Biochemist: The target is a bacterial Imm33-like domain-containing protein: MQDQQRAVCLQVGAPNVGCNLHQKVGISRNVKEGLRPLNGLRIQPEGDTTGWYIWAGEVFFEASDFFVPLHVVHLADWAPLVIPYLGLPPGWRFLLTEHYEDVWEDRELLKQVEKDLFRSVR

The starting nanobody, numbered sequentially along its chain, is: QVQLQESGGGLVQAGGSLRLSCVASGRITNINIMVWFRQAPGKERKFVAAIFLGIISSAESVKGRFTISRDNAKNTVHLQMNSLKPEDTAVYYCHSLDLSTFEDYWGKGTQVTVSS

The predicted pose of the binder on its target:
């Protein structure tokens, strides 16, 4: 688990910032249904969150409870495929199937954190 | 505690346009998902469009006609509705999910009526 996360971070040249098993991801219910591809993105953690938000497919939000909280320790029951990527820092994204992997940095995710600083400028 | 208030609904002829607004007050941040739902009389509430960190999703029935956008400086989400059809007639609800607390909030809705 942590060895896999270290390996992915090394492969893409990102620092491994870890992922606390007792904190939460936001995850869509259609992930558990086995839909693909799996999308993930990480923003700056707040409160009891890891900053990870994970969903499946290009299926739009169908219900008001699209993202639900899930403790990382239970994530293997929903999406074992994403576990190796959870050490990636804020600003990183992945797109996964059993046969496809794309991992990239999306600096727009960091602007969500920095945007609060720019709001004071007006 | 978050309060959502929709506006911009009304009566419009088919083929026309309306722009809905949803103003959020309270603890709304850039990490919230903002969503439009609609409910026609006697029907289930249905997803229309969502915006999440600049990522946009729309129901197939409104793609190419409706555009969701967000103005973070004003804590406002918009739904630009073009090429309106009678089947778009519904109460439109603004919805927000706080991604840090997973609490959700609903507006009271705004009526859109599209006449033939």
């Amino acid at each position: 688990m942590q060895d896999q996360q270290r390996a992915v971070c090394l492969q893409v040249g990102a620092p491994n910032v870890g992922c606390n098993l007792h904190q939460k991801v936001g995850i869509s219910r259609n992930v558990k249904e086995g839909l693909r591809p799996l999308n993930g993105l990480r923003i700056q953690p707040e409160g009891d969150t890891t900053g990870w938000y994970i969903w499946a497919g290009e299926v739009f939000f169908e219900a008001s409870d699209f993202f639900v909280p899930l403790h990382v320790v239970h994530l293997a029951d929903w999406a074992p495929l994403v576990i190796p990527y959870l050490g990636l820092p804020p600003g990183w994204r992945f797109l996964l199937t059993e046969h496809y992997e794309d991992v990239w940095e999306d600096r727009e995710l960091l602007k969500q954190v920095e945007k609060d600083l720019f709001r004071s400028v007006r | 505690q978050v309060q959502l208030q929709e506006s911009g609904g009304g009566l419009v002829q088919a083929g026309g346009s309306l722009r809905l607004s949803c103003v959020a007050s309270g603890r709304i941040t850039n990490i919230n998902i903002m969503v439009w739902f609609r409910q026609a009389p006697g029907k289930e509430r249905k997803f229309v469009a969502a915006i999440f960190l600049g990522i946009i999703s729309s129901a197939e029935s409104v793609k190419g006609r409706f555009t969701i956008s967000r103005d973070n400086a004003k804590n406002t989400v918009h739904l630009q509705m073009n090429s309106l059809k009678p089947e778009d007639t519904a109460v439109y609800y603004c919805h927000s999910l706080d991604l840090s607390t997973f609490e959700d909030y609903w507006g009271k809705g705004t009526q859109v009526t599209v006449s033939s």

Structural biologist: All the structures and binding effects we discuss are computed, not measured.

Biochemist: The first round is I31R/D104Q. Ile31 in CDR1 rests on the target's Ile43, and Asp104 in CDR3 grazes its Ser64. Is predicted binding better afterwards, or not?

Structural biologist: Better, yes, and both edits carry forward. Arg31 keeps Ile43, hydrogen-bonds to the target's Gln44 backbone and forms a salt bridge with its Glu46. Gln104 still only grazes Ser64. This round alone cannot say which edit helps.

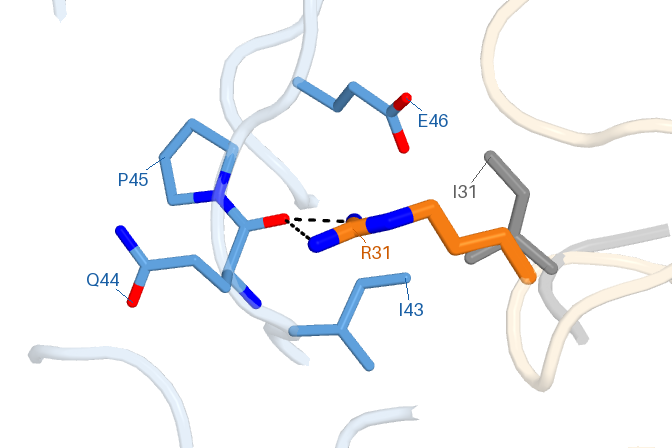
I31R beside target Ile43, Gln44, Pro45 and Glu46, with the old side chain gray, the new one orange and target residues blue. Each close-up shows one of several predicted models, with close polar atoms joined by dashes; only those that persist from model to model count as bonds in the text.

Biochemist: In CDR3, Leu99 lies against the target's Tyr53, and Phe102 covers its Gly26, Phe67, Val68 and Pro69. Does L99G/F102M enhance predicted affinity over the running best?

Structural biologist: No, it is greatly diminished. Gly99 keeps a backbone hydrogen bond to Tyr53 but has no side chain to pack, and Met102 only skims the surface. Both losses of hydrophobic contact may contribute.

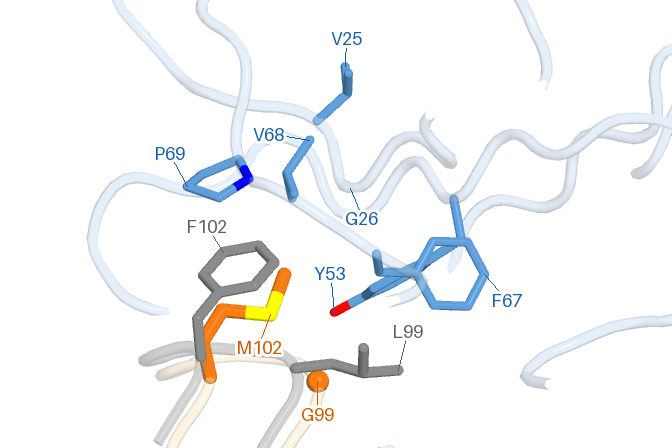
L99G/F102M near target Gly26, Tyr53, Phe67, Val68 and Pro69.

Biochemist: Ser57 in CDR2 touches the target's Phe60 and bonds to its backbone, while Leu99 meets its Tyr53. Is modelled binding preserved, improved or reduced following S57D/L99F?

Structural biologist: Sharply reduced. Both positions keep their hydrogen bonds, and Asp57 and Phe99 even add the target's Val59 and Phe67, respectively. Minor contacts go elsewhere, but nothing clearly explains so large a drop.

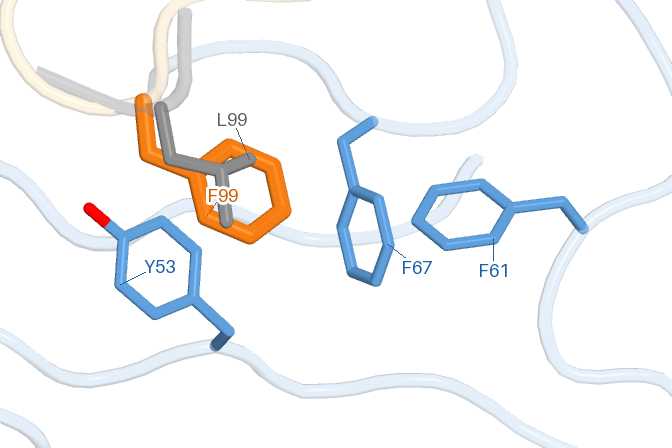
L99F with target Tyr53, Phe61 and Phe67.

Biochemist: Ile33 in CDR1 sits among the target's Phe60, Phe61 and Phe67. Is I33M predicted to be favourable?

Structural biologist: Neutral, so Ile33 stays. Methionine retains Phe61 and Phe67, suggesting that either hydrophobic side chain suits this aromatic cluster.

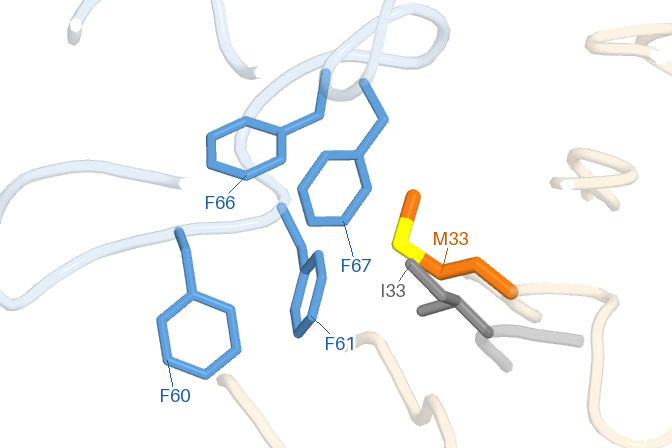
I33M among target Phe60, Phe61, Phe66 and Phe67.

Biochemist: Leu97 in CDR3 contacts the target's Phe61 and Phe67, and Phe102 covers the patch around its Val68. Is computed binding better after L97I/F102R?

Structural biologist: No, it's worse. Ile97 trades Phe67 for the target's Ser64. Arg102 bonds to the Phe67 backbone but gives up the ring's packing. A charge probably suits that nonpolar patch poorly, though either edit could contribute.

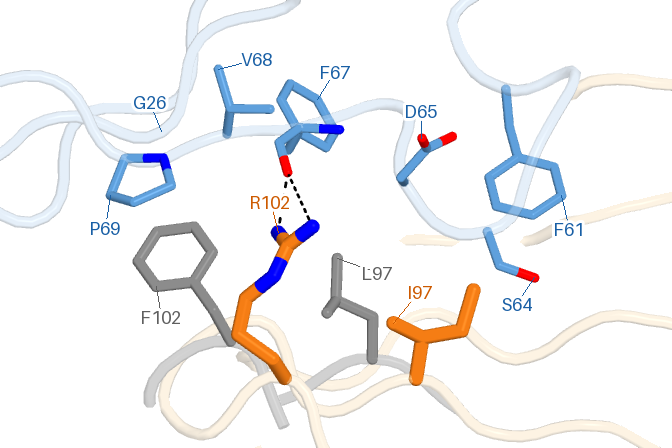
L97I/F102R near target Phe61, Ser64, Phe67, Val68 and Pro69.

Biochemist: Arg31 has its salt bridge to the target's Glu46 and its bond to the Gln44 backbone. Does reverting it with R31I enhance predicted affinity?

Structural biologist: Yes, enhanced, and this becomes the running best. The binder repositions, and Ile31 meets the target's Ile43 plus the helix residues Val113, Asp116 and Leu117. Burying a hydrophobic side chain here seems worth more than the salt bridge. Only D104Q now separates this design from the start, so that edit is evidently helpful.

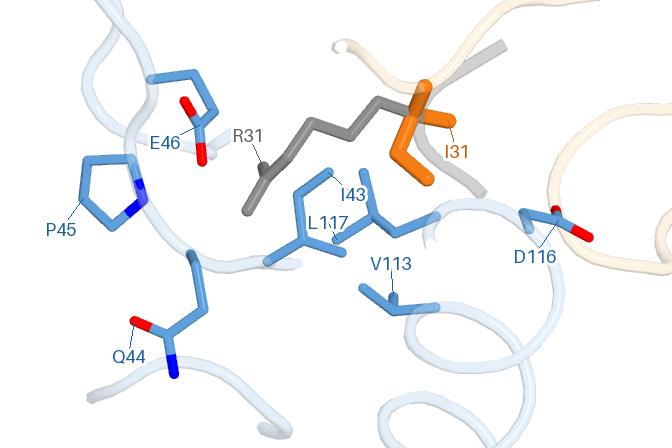
R31I with target Ile43, Glu46, Val113, Asp116 and Leu117.

Biochemist: Ile31 now reaches that helix, while Ser100 in CDR3 brushes the target's Glu46, Gly47, Thr49 and Tyr53. Does I31N/S100R preserve, improve or reduce modelled binding?

Structural biologist: It reduces it greatly. Arg100 forms a salt bridge with Glu46, but the binder moves and Asn31 keeps only the target's Ile43. Again, pairing with Glu46 apparently fails to repay lost helix contact, although the two edits aren't separated.

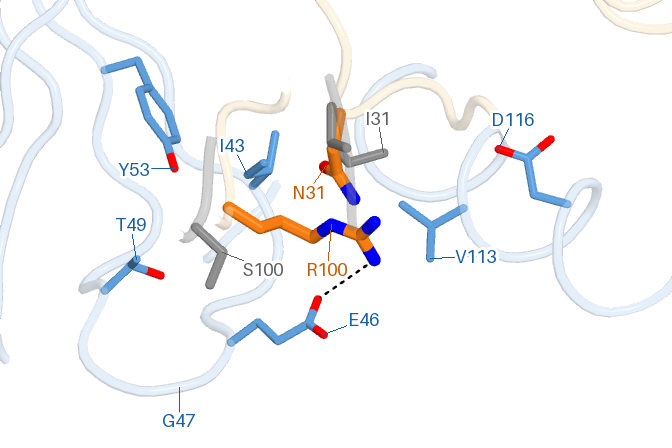
I31N/S100R near target Ile43, Glu46, Tyr53, Val113 and Asp116.

Biochemist: Phe102 covers the target's Gly26 and Phe67 through Pro69, and Gln104 now hydrogen-bonds to its Ser64. Would F102N/Q104S be a favourable change in the predictions?

Structural biologist: No, strongly unfavourable. Both smaller residues hardly reach the target. The binder shifts, and Leu99 loses its backbone bond to the target's Tyr53. Together the edits probably loosen CDR3's hold.

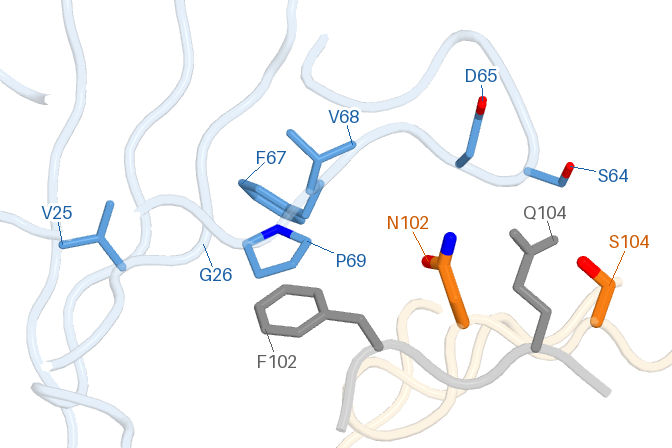
F102N/Q104S near target Gly26, Ser64, Phe67, Val68 and Pro69.

Biochemist: Val35 in CDR1 has no consistent target contact, and Ile55 in CDR2 leans on the target's Trp55. Is predicted binding better after V35Q/I55F, or not?

Structural biologist: Better, yes, and both join the running best. Gln35 hydrogen-bonds to the backbone of the target's Phe61 and Ala63. Phe55 spreads across its Leu41, Trp55, Phe61 and Arg93. Each plausibly fills space its smaller predecessor could not, but the credit is unresolved.

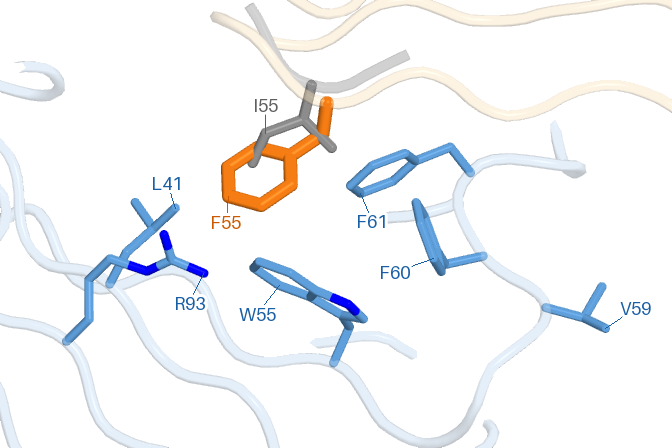
I55F with target Leu41, Trp55, Phe61 and Arg93.

Biochemist: Take that Phe55, lying between the target's Leu41, Trp55, Phe61 and Arg93. Does F55G enhance computed affinity over the running best?

Structural biologist: No, it is diminished. Glycine makes no lasting contact, the binder shifts, and Ile31 loses part of the target's helix. The ring seems to both fill its site and steady the binder.

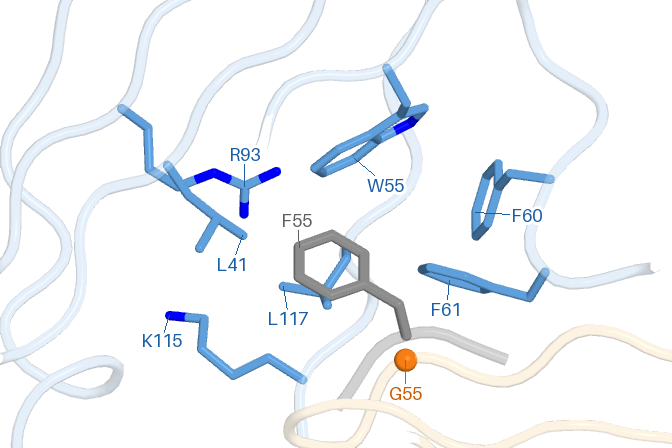
F55G near target Leu41, Trp55, Phe61 and Arg93.

Biochemist: Ser57 bonds to the target's Phe60 backbone and touches Phe60 and Phe61. Is predicted binding preserved, improved or reduced following S57T?

Structural biologist: Preserved, and Ser57 stays. Threonine keeps Phe61 but loses the hydrogen bond, so that bond appears dispensable with a similar small residue in place.

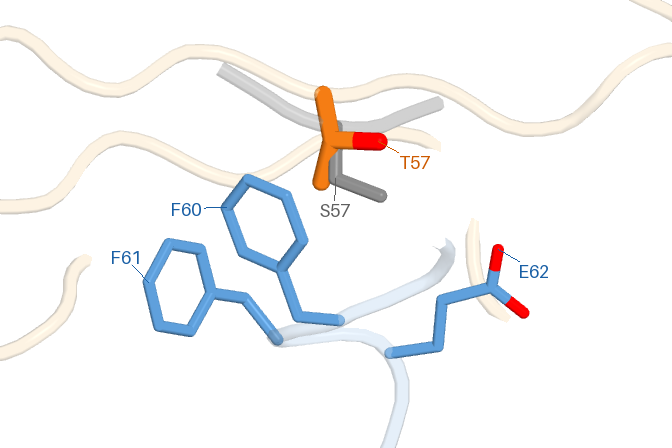
S57T beside target Phe60, Phe61 and Glu62.

Biochemist: Phe102 still covers the target's Gly26, Phe67, Val68 and Pro69. Is F102L by itself modelled as favourable?

Structural biologist: No, highly unfavourable. Leucine leaves that patch for the target's Tyr53, the binder moves, and Gln35 loses its backbone bonds. Being hydrophobic is apparently insufficient here, and the broad, flat ring probably matters.

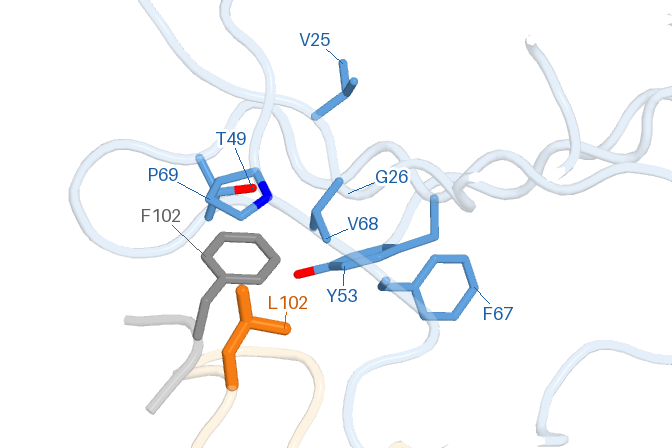
F102L near target Gly26, Tyr53, Phe67, Val68 and Pro69.

Biochemist: F55Q/F102L replaces the rings lying on the target's Trp55 and Val68 patches. Is predicted binding better afterwards?

Structural biologist: No, far worse. Gln55 leaves its site for the target's Phe60, Leu102 again goes to its Tyr53, and the binder repositions. F102L alone causes a large drop, so the glutamine's share is unclear.

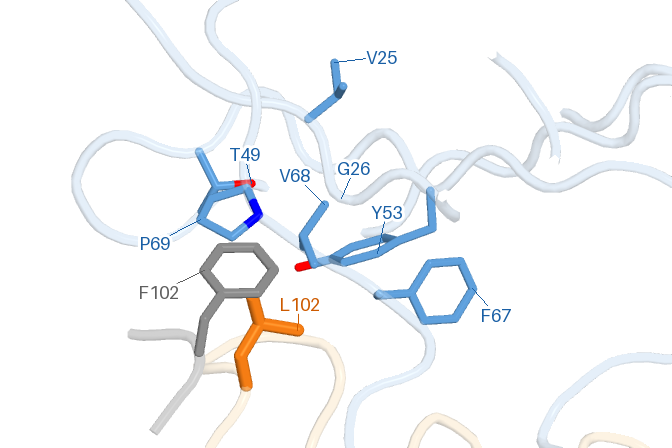
F102L with target Gly26, Tyr53, Phe67, Val68 and Pro69.

Biochemist: Leu97 now rests against the target's Asp65. Does the L97F variant show enhanced affinity in the predictions?

Structural biologist: No, diminished. Phe97 reaches the target's Phe67, but Ile31 loses Val113 and Asp116 on the helix, and the binder's Phe52 loses the target's Tyr53. The added bulk may disturb packing elsewhere.

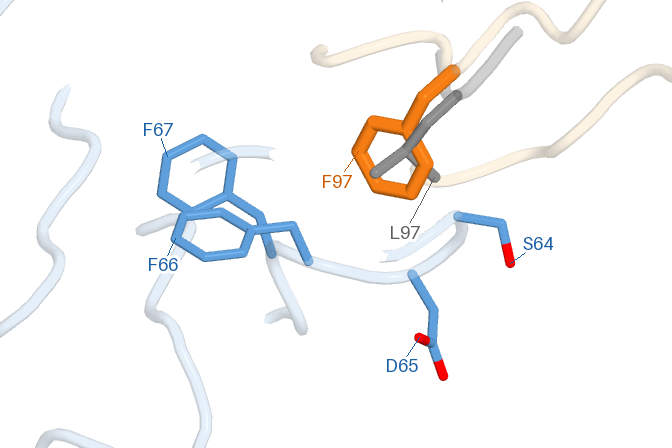
L97F near target Ser64, Asp65, Phe66 and Phe67.

Biochemist: Leu99 touches the target's Tyr53 and Phe67, with a backbone bond to Tyr53. Is computed binding preserved, improved or reduced with L99V?

Structural biologist: Preserved, and Leu99 stays. Valine loses Phe67 but keeps both the bond and the packing with Tyr53, so a smaller aliphatic side chain seems sufficient.

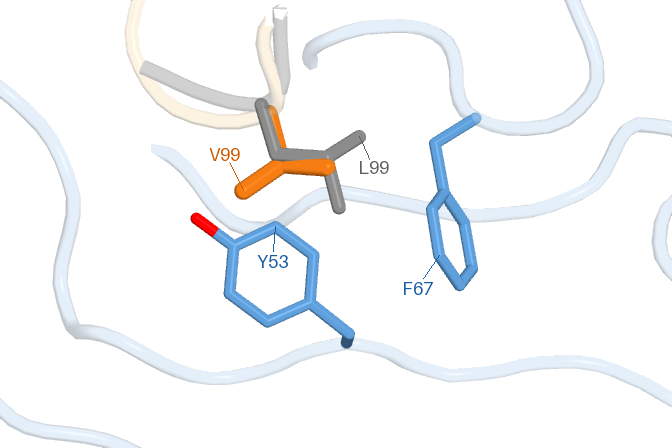
L99V beside target Tyr53 and Phe67.

Biochemist: And L99D, at the same contact with the target's Tyr53 and Phe67? Is that predicted to be favourable?

Structural biologist: No, very unfavourable. Aspartate still touches and hydrogen-bonds to Tyr53, but the binder shifts and Ile31 loses the target's Ile43, Val113 and Asp116. Since valine is tolerated, the likely cost is shielding a charge from water beside aromatic rings.

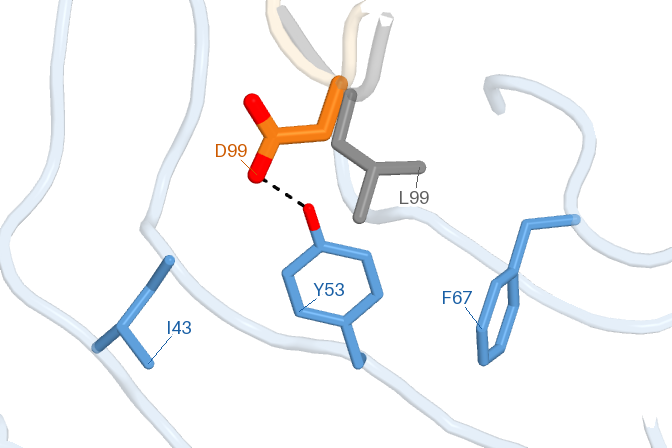
L99D with target Ile43, Tyr53 and Phe67.

Biochemist: Ser57 sits against the target's Phe60 and Phe61, and neighbouring Ser58 grazes its Glu62. Is modelled binding better after S57W/S58K, or not?

Structural biologist: No, much worse. Trp57 touches the target's Trp55 and Phe60 without the backbone bond, and Lys58 brushes Phe60 instead of pairing with Glu62. Gln35 and Ile31 lose contacts too. Crowding is plausible, though neither edit is isolated.

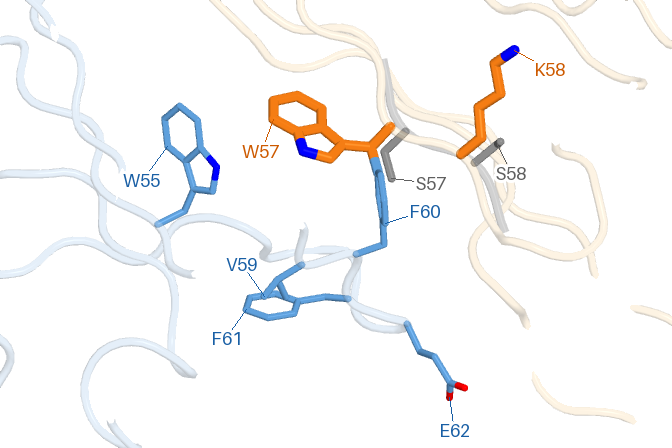
S57W/S58K near target Trp55, Phe60, Phe61 and Glu62.

Biochemist: Which design is best overall?

Structural biologist: The one carrying V35Q/I55F/D104Q. It has a confidently modelled interface and is predicted to bind far better than the start: QVQLQESGGGLVQAGGSLRLSCVASGRITNINIMQWFRQAPGKERKFVAAIFLGFISSAESVKGRFTISRDNAKNTVHLQMNSLKPEDTAVYYCHSLDLSTFEQYWGKGTQVTVSS

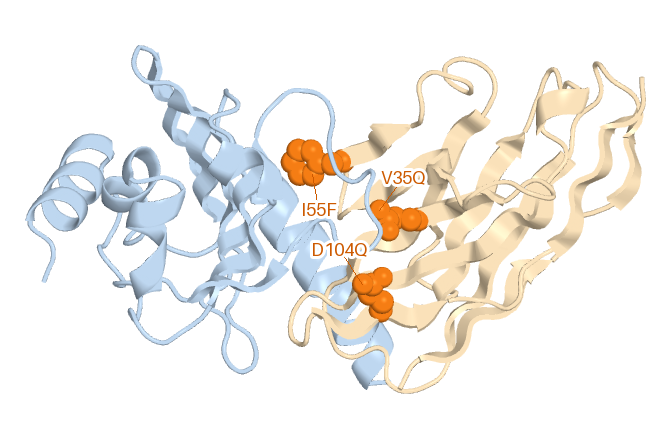
The whole final complex, with the target pale blue, the binder pale orange and side chains that differ from the start as orange spheres.

Biochemist: So what does this target want from a binder?

Structural biologist: The predictions favour hydrophobic coverage of its aromatic surface. Binder position 102 stands out, needing phenylalanine over the target's Gly26 and Phe67 through Pro69. Phe55 suits the site around the target's Trp55, and the unedited Phe47 and Phe52 also meet its Phe61. Position 31 prefers isoleucine between the target's Ile43 and helix. Position 33 accepts isoleucine or methionine, and 99 leucine or valine against the target's Tyr53.

Among polar residues, they favour glutamine at 104, reaching the target's Ser64, and serine or threonine at 57. Glutamine at 35 reaches the target's backbone, though its benefit is only seen together with Phe55.

They argue against losing the rings at 55 or 102, putting aspartate at 99, enlarging 97 to phenylalanine, or trading helix packing for a salt bridge to the target's Glu46.